Shaping a nanobody against a ribosome-associated protein

The surface covered by this nanobody was a short helix and its neighboring loops and strands, on a ribosome-associated protein from Bacteroidota. It offered a histidine, a methionine and several aliphatic side chains, bordered by acidic residues.

The target sequence was: MQTIEFLLEGEYIELLKLLKAVNIAQTGGHAKMIVDDELVVRNGEVETRRRAKLVKGDVLVIDEEIEITIV

The starting nanobody was: QVQLVESGGGLVQAGGSLRLSCAASGFTFSSYSMGWYRQAPGKQRELVAAINRYGGTDYADFVEGRFTISRGNAKNTVYLQMNSLSVEDTAVYYCATAKSFLRINSPDYWGQGTQVTVSS

Predicted complex (target, then binder):
């Protein structure tokens, strides 16, 4: 499983922005479809809210292949 | 064996319409994401439209509302309705499939392609 640590610069980052920032999604449309395809697991639960506010300590697992920790 | 067979291509005048079909077999069609891609001479292959297992769709910016992707799970077929065609749409169009939308930019299986030629 690939792992990524994402350094949060403010109080939160929206899910779609996070997916683009780490280059998992190439466009906003690609990011939206990843979320709608139920591929994002946040802290052990599927996250379907496209604009979910991710905070320090959140752990995302994308399609069981990529783990992202918000630090 | 996975098979994807495109049909519906041909010669059409600018402003015209074509409907492409892609018949799929050898996998659980309703669980896969499907996409249409195109490659013009001298250019890289590019995504045109994609549809996930739930029917959600995404389109390349150049489509500008002219094309519609759809799927018929009972017929194991994905479609591309192409309207208001222009000479810049001339390309070989490919159907492809990916296990999930994460992989839509690197599909697992490809069809042979169908030629679409738009004359001015």
């Amino acid at each position: 499983m690939q792992t990524i640590e994402f350094l949060l610069e403010g109080e939160y980052i929206e899910l779609l922005k996070l997916l683009k920032a780490v280059n998992i999604a190439q466009t906003g449309g690609h990011a939206k479809m990843i979320v709608d395809d139920e591929l994002v697991v946040r802290n052990g639960e599927v996250e379907t809210r496209r604009r979910a506010k991710l905070v320090k300590g959140d752990v995302l697992v994308i399609d069981e292949e990529i783990e992202i920790t918000i630090v | 064996q996975v098979q994807l067979v495109e049909s519906g291509g041909g010669l059409v005048q600018a402003g015209g319409s074509l409907r492409l079909s892609c018949a799929a077999s050898g996998f659980t069609f309703s669980s896969y994401s499907m996409g249409w891609y195109r490659q013009a001479p001298g250019k890289q292959r590019e995504l045109v439209a994609a549809i996930n297992r739930y029917g959600g769709t995404d389109y390349a910016d150049f489509v500008e509302g002219r094309f519609t992707i759809s799927r018929g799970n009972a017929k194991n077929t994905v479609y591309l309705q192409m309207n208001s065609l222009s000479v810049e749409d001339t390309a070989v169009y490919y159907c492809a499939t990916a296990k999930s939308f994460l992989r839509i930019n690197s599909p697992d299986y490809w069809g042979q392609g169908t030629q679409v030629t738009v004359s001015s």

All structures and binding outcomes here came from computation, and none was measured. Numbering runs sequentially along each chain, without an antibody scheme.

At the start, the binder's CDR2 laid Asn52 and Asp58 against target Met33, while its Arg53 and Tyr54 engaged target Asp37 and Glu38. From CDR3, Phe101 rested on the helix and Arg103 reached target Glu65. Each variant was built on the baseline, the best design so far, and compared with it.

The first variant combined Arg53 to Tyr, Tyr54 to His, Asp58 to His and Phe101 to Val. Computed binding was about level, so the baseline stayed. Positions 53 and 54 let go of target Asp37 and Glu38, but binder His58 and Asn52 gained hydrogen bonds to Asp37, perhaps compensating. Valine kept the backbone hydrogen bond to target His30.

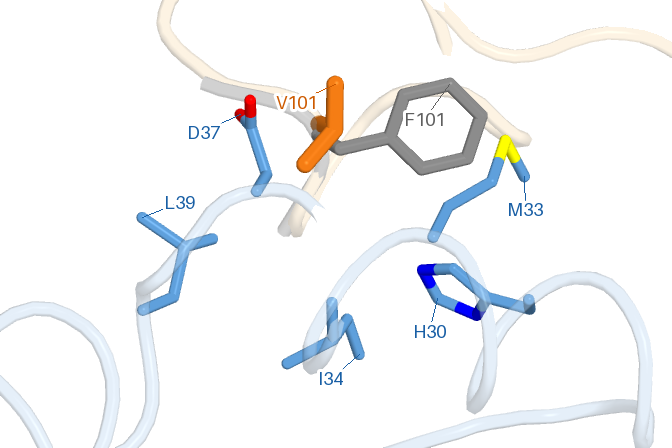
Phe101 to Val is shown with the old side chain gray, the new one orange, and target residues including His30, Met33 and Asp37 blue. Each close-up shows one of several predicted models, with close polar atoms joined by dashes; some don't hold up in repeat predictions, and the text doesn't count them.

Gly56 to Ser, Phe101 to Leu and Ile104 to Leu together ranked worse. Phe101 had covered target His30, Met33 and Asp37, while the other two only grazed the helix. The variant could not be placed reliably, and no single change could be blamed.

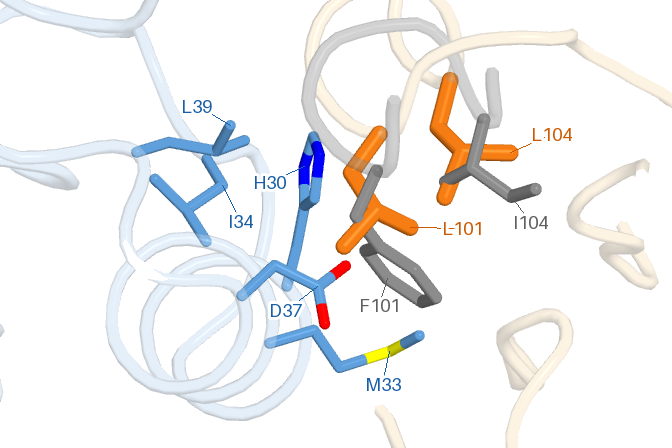
Phe101 to Leu and Ile104 to Leu appear beside target His30, Met33 and Asp37.

In CDR3, Ala98 to Trp, Arg103 to Lys and Asn105 to Pro were predicted to destabilize the complex. The pose was uncertain, but proline could not reproduce asparagine's hydrogen bond to target His30, and lysine may have paired less well with target Glu65.

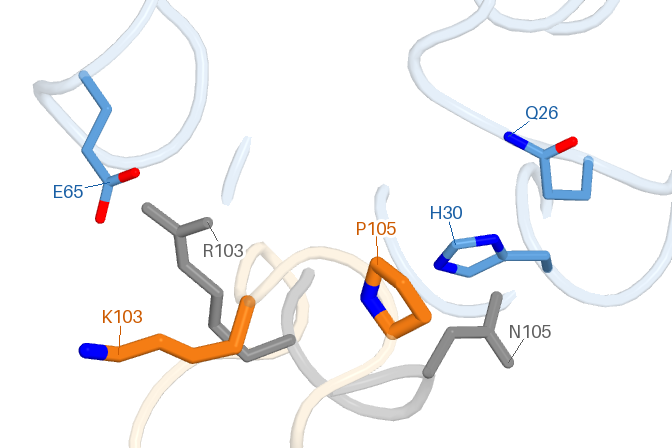
Asn105 to Pro and Arg103 to Lys are overlaid on the earlier pose near target Gln26, His30 and Glu65.

With Tyr54 to Glu alone, computed binding went down. The tyrosine had lain against target Asp37 and Glu38, hydrogen bonding to the latter. No dependable pose emerged, though a carboxylate would plausibly be repelled by those acids.

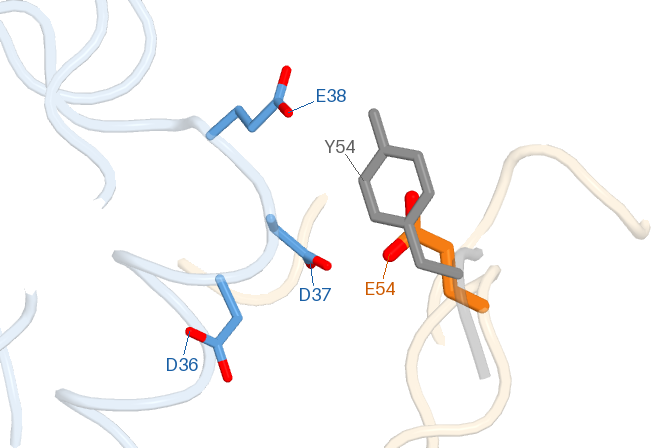
Tyr54 to Glu is shown with target Asp36, Asp37 and Glu38.

Pairing Phe101 to Trp with Leu102 to Val was computed to be unfavorable. The original residues had contacted the helix and target Asp63, respectively. A larger ring beside a shorter branched side chain may have fitted poorly, but the new contacts were unresolved.

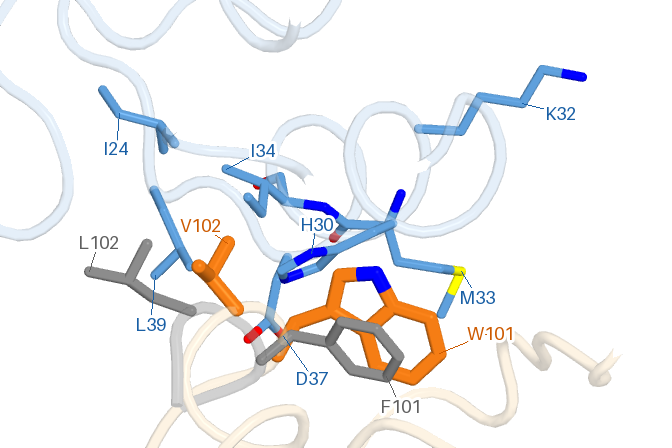
Phe101 to Trp and Leu102 to Val are laid onto the earlier pose by target His30, Met33 and Ile34.

Ser33 to Asn, Gly56 to Asn and Asn105 to Pro, one change in each CDR, were predicted to diminish binding. The first two positions had only brushed the target. Removing the hydrogen bond from Asn105 to target His30 was again a possible cause, with no trustworthy structure to confirm it.

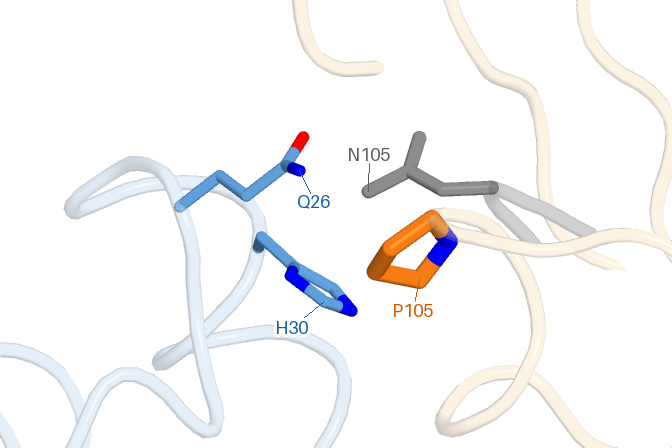
Asn105 to Pro appears near target Gln26 and His30.

Next came Asn52 to Leu with Asn105 to Leu, which ranked worse. The asparagines had touched target Met33 and His30, respectively. Leucine is similar in size but has no polar group, which may have mattered, although the binding geometry remained unclear.

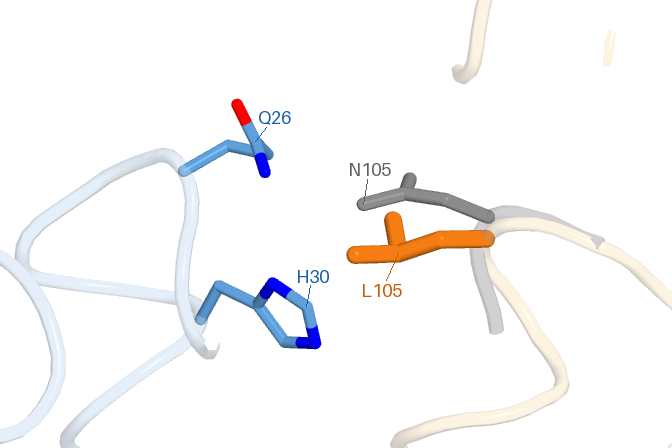
Asn105 to Leu is superimposed on the earlier pose beside target Gln26 and His30.

Gly56 to Ser, Lys99 to Arg, Ser100 to Thr and Ser106 to Glu were predicted to stabilize the complex, and became the baseline. Where lysine had made no lasting contact, Arg99 formed salt bridges with target Asp63 and Glu65. Thr100 kept a hydrogen bond to Asp63 and added packing there, Ser56 settled against target Met33, and Glu106 stayed free. Charge pairing probably helped, but no change was isolated.

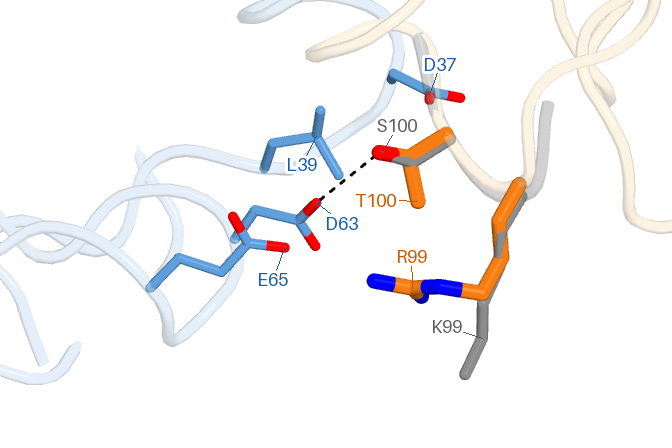
Ser100 to Thr and Lys99 to Arg are drawn with target Leu39, Asp63 and Glu65.

On this baseline, Ile104 to Leu sent computed binding sharply down. Isoleucine had only skimmed target His30, and the variant had no reliable pose, so the contacts did not explain the drop.

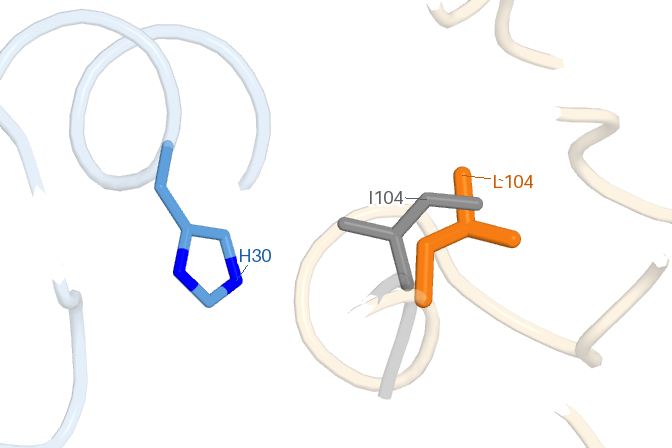
Ile104 to Leu is overlaid on the earlier pose next to target His30.

Tyr54 to Arg with Leu102 to Gln ranked far worse. Tyr54 had rested on target Asp37 and Glu38, while Leu102 met target Asp63 and bonded through its backbone to target His30. The new arrangement was uncertain, but lost aromatic or aliphatic packing may have outweighed any attraction to the acids.

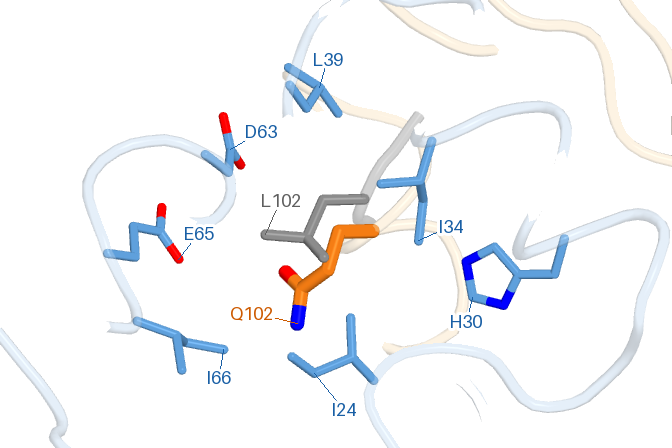
Leu102 to Gln is shown among target His30, Ile34, Asp63 and Glu65.

Phe101 to Trp, now alone, was predicted to diminish binding. Phenylalanine had fitted against target His30, Met33 and Asp37. No convincing placement was found with tryptophan, suggesting that its double ring was too bulky there.

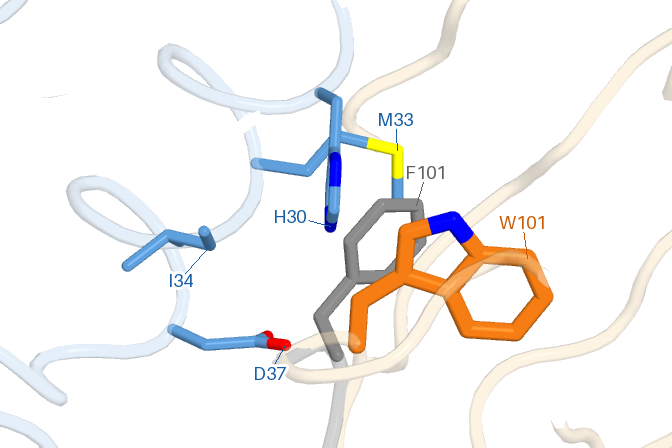
Phe101 to Trp appears with target His30, Met33, Ile34 and Asp37.

Ser33 to Ala with Phe101 to Glu left computed binding essentially unchanged, and was not carried forward. Glutamate retained the backbone bond to target His30 and hydrogen bonded to the backbone of target Ile34, but brought its charge close to target Asp37. Elsewhere, binder Asp58 gained a hydrogen bond to target Thr27, while binder Leu102 and Asn105 lost theirs to His30. Gains and losses apparently cancelled.

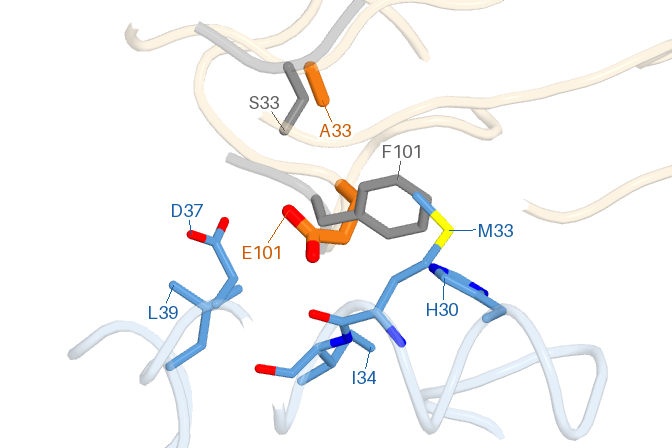
Phe101 to Glu and Ser33 to Ala are drawn near target His30, Ile34 and Asp37.

Arg99 to Leu with Leu102 to Val was computed to be strongly unfavorable. It removed the charge that had paired with target Asp63 and Glu65, and shortened a side chain resting on Asp63. The pose was unresolved, and either loss could have mattered.

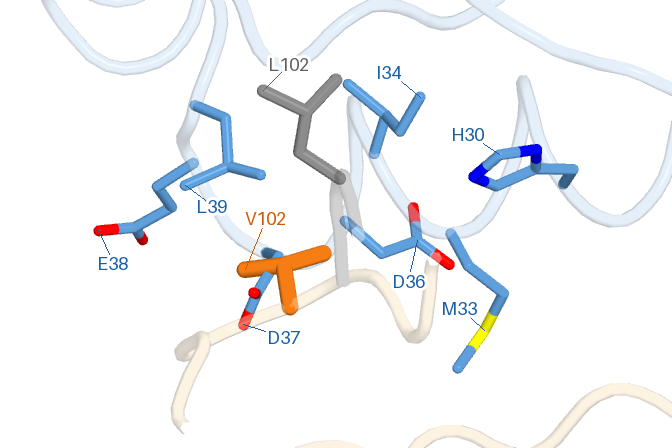
Leu102 to Val is laid onto the earlier pose near target His30, Met33, Ile34 and Asp37.

In CDR1, Ser31 to Glu with Tyr32 to Arg was predicted to boost binding greatly, and both changes joined the baseline. Neither position held a steady contact with the target before or after. An effect on loop shape or electrostatics was conceivable, but the contacts gave no explanation.

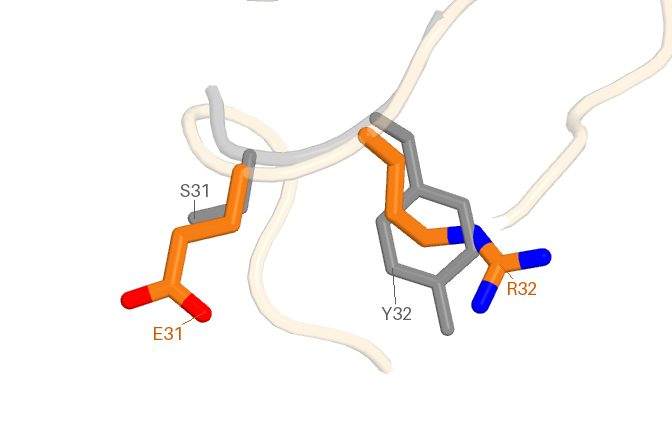
Ser31 to Glu and Tyr32 to Arg are shown with no target residue close enough to draw.

With Ala98 to Ile, Thr100 to Ser and Phe101 to Leu, computed binding went up, giving a new baseline. Leu101 kept the backbone bond to target His30 and traded packing on that residue for target Leu39. Ser100 loosened its hold on target Asp63, and Ile98 made no stable contact. Binder Ala50 now met target Met33, and binder Asn52 bonded to that methionine's backbone, so the benefit may have been spread across the interface.

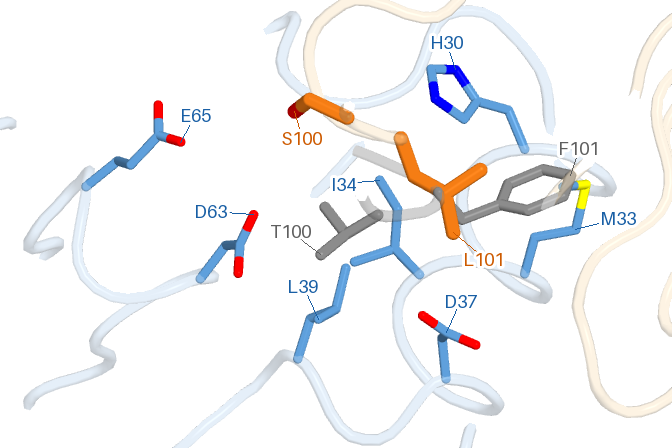
Phe101 to Leu and Thr100 to Ser appear with target Met33, Asp37, Leu39 and Asp63.

Asp58 to Met with Leu102 to Ile ranked worse. Methionine added packing on target Met33 but gave up hydrogen bonds to target Thr27 and the His30 backbone. Ile102 exchanged target Ile62 for Ile24 and Ile66. The lost polar bonds were a plausible cost.

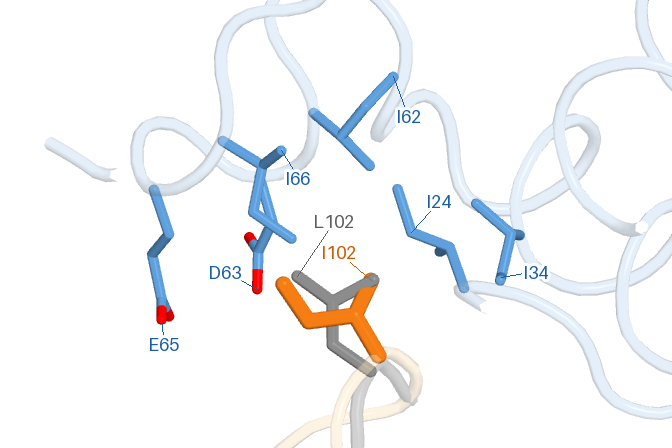
Leu102 to Ile is shown among target Ile24, Ile62, Asp63, Glu65 and Ile66.

Asp58 to Ile alone was predicted to destabilize the complex severely. The same hydrogen bonds disappeared, as did the one from binder Asn52 to the target Met33 backbone. Added hydrophobic contact with Met33 seemingly could not replace them.

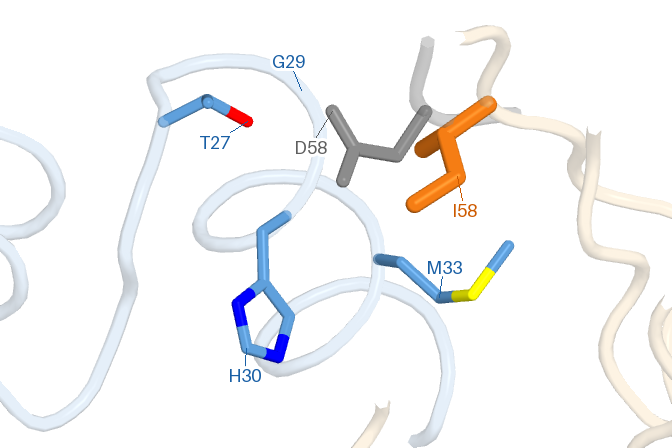
Asp58 to Ile is drawn beside target Thr27, Gly29, His30 and Met33.

Ile104 to Leu, tried on the current baseline, was computed to be favorable and was kept. Both side chains lay against target His30, but binder Asn52 gained packing on target Met33, and binder Leu102 on target Ile34. The same change had ranked far worse earlier, so the intervening changes had probably altered its surroundings.

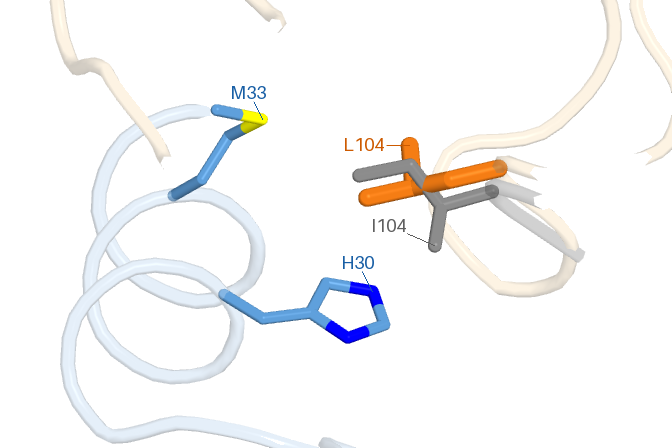
Ile104 to Leu appears beside target His30 and Met33.

That variant was the best overall, ranking far better than the start, with a confidently predicted interface. Its sequence was: QVQLVESGGGLVQAGGSLRLSCAASGFTFSERSMGWYRQAPGKQRELVAAINRYGSTDYADFVEGRFTISRGNAKNTVYLQMNSLSVEDTAVYYCATIRSLLRLNEPDYWGQGTQVTVSS

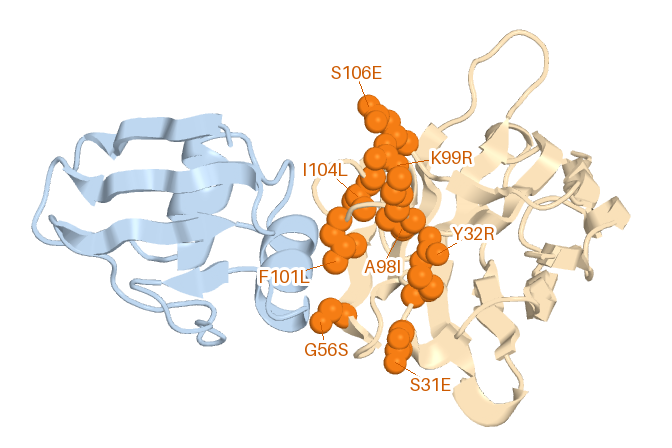
The whole final complex is shown with the target pale blue, the binder pale orange, and side chains differing from the start as orange spheres.

The final design carried Ser31 to Glu, Tyr32 to Arg, Gly56 to Ser, Ala98 to Ile, Lys99 to Arg, Phe101 to Leu, Ile104 to Leu and Ser106 to Glu.

For this target, the predictions favored a largely polar CDR2. Binder Asp58 bonded to target Thr27 and His30, while binder Asn52, Arg53, Tyr54 and Ser56 supplied hydrogen bonds or positive charge to the target's acidic run from Asp36 to Glu38. In CDR3, the predictions favored leucines at 101, 102 and 104 lying against target His30, Met33, Ile34, Leu39 and Ile62, with binder Arg103 paired to target Glu65. They also favored the binder's Glu31 and Arg32 together, despite no steady contact.

The predictions argued against hydrophobic replacements at binder position 58, glutamate at 54 and tryptophan at 101. Replacing Leu102 or Asn105 also ranked worse, though always alongside other changes. Leucine at 104 was favored only in the later background, so it is best judged together with the loops around it.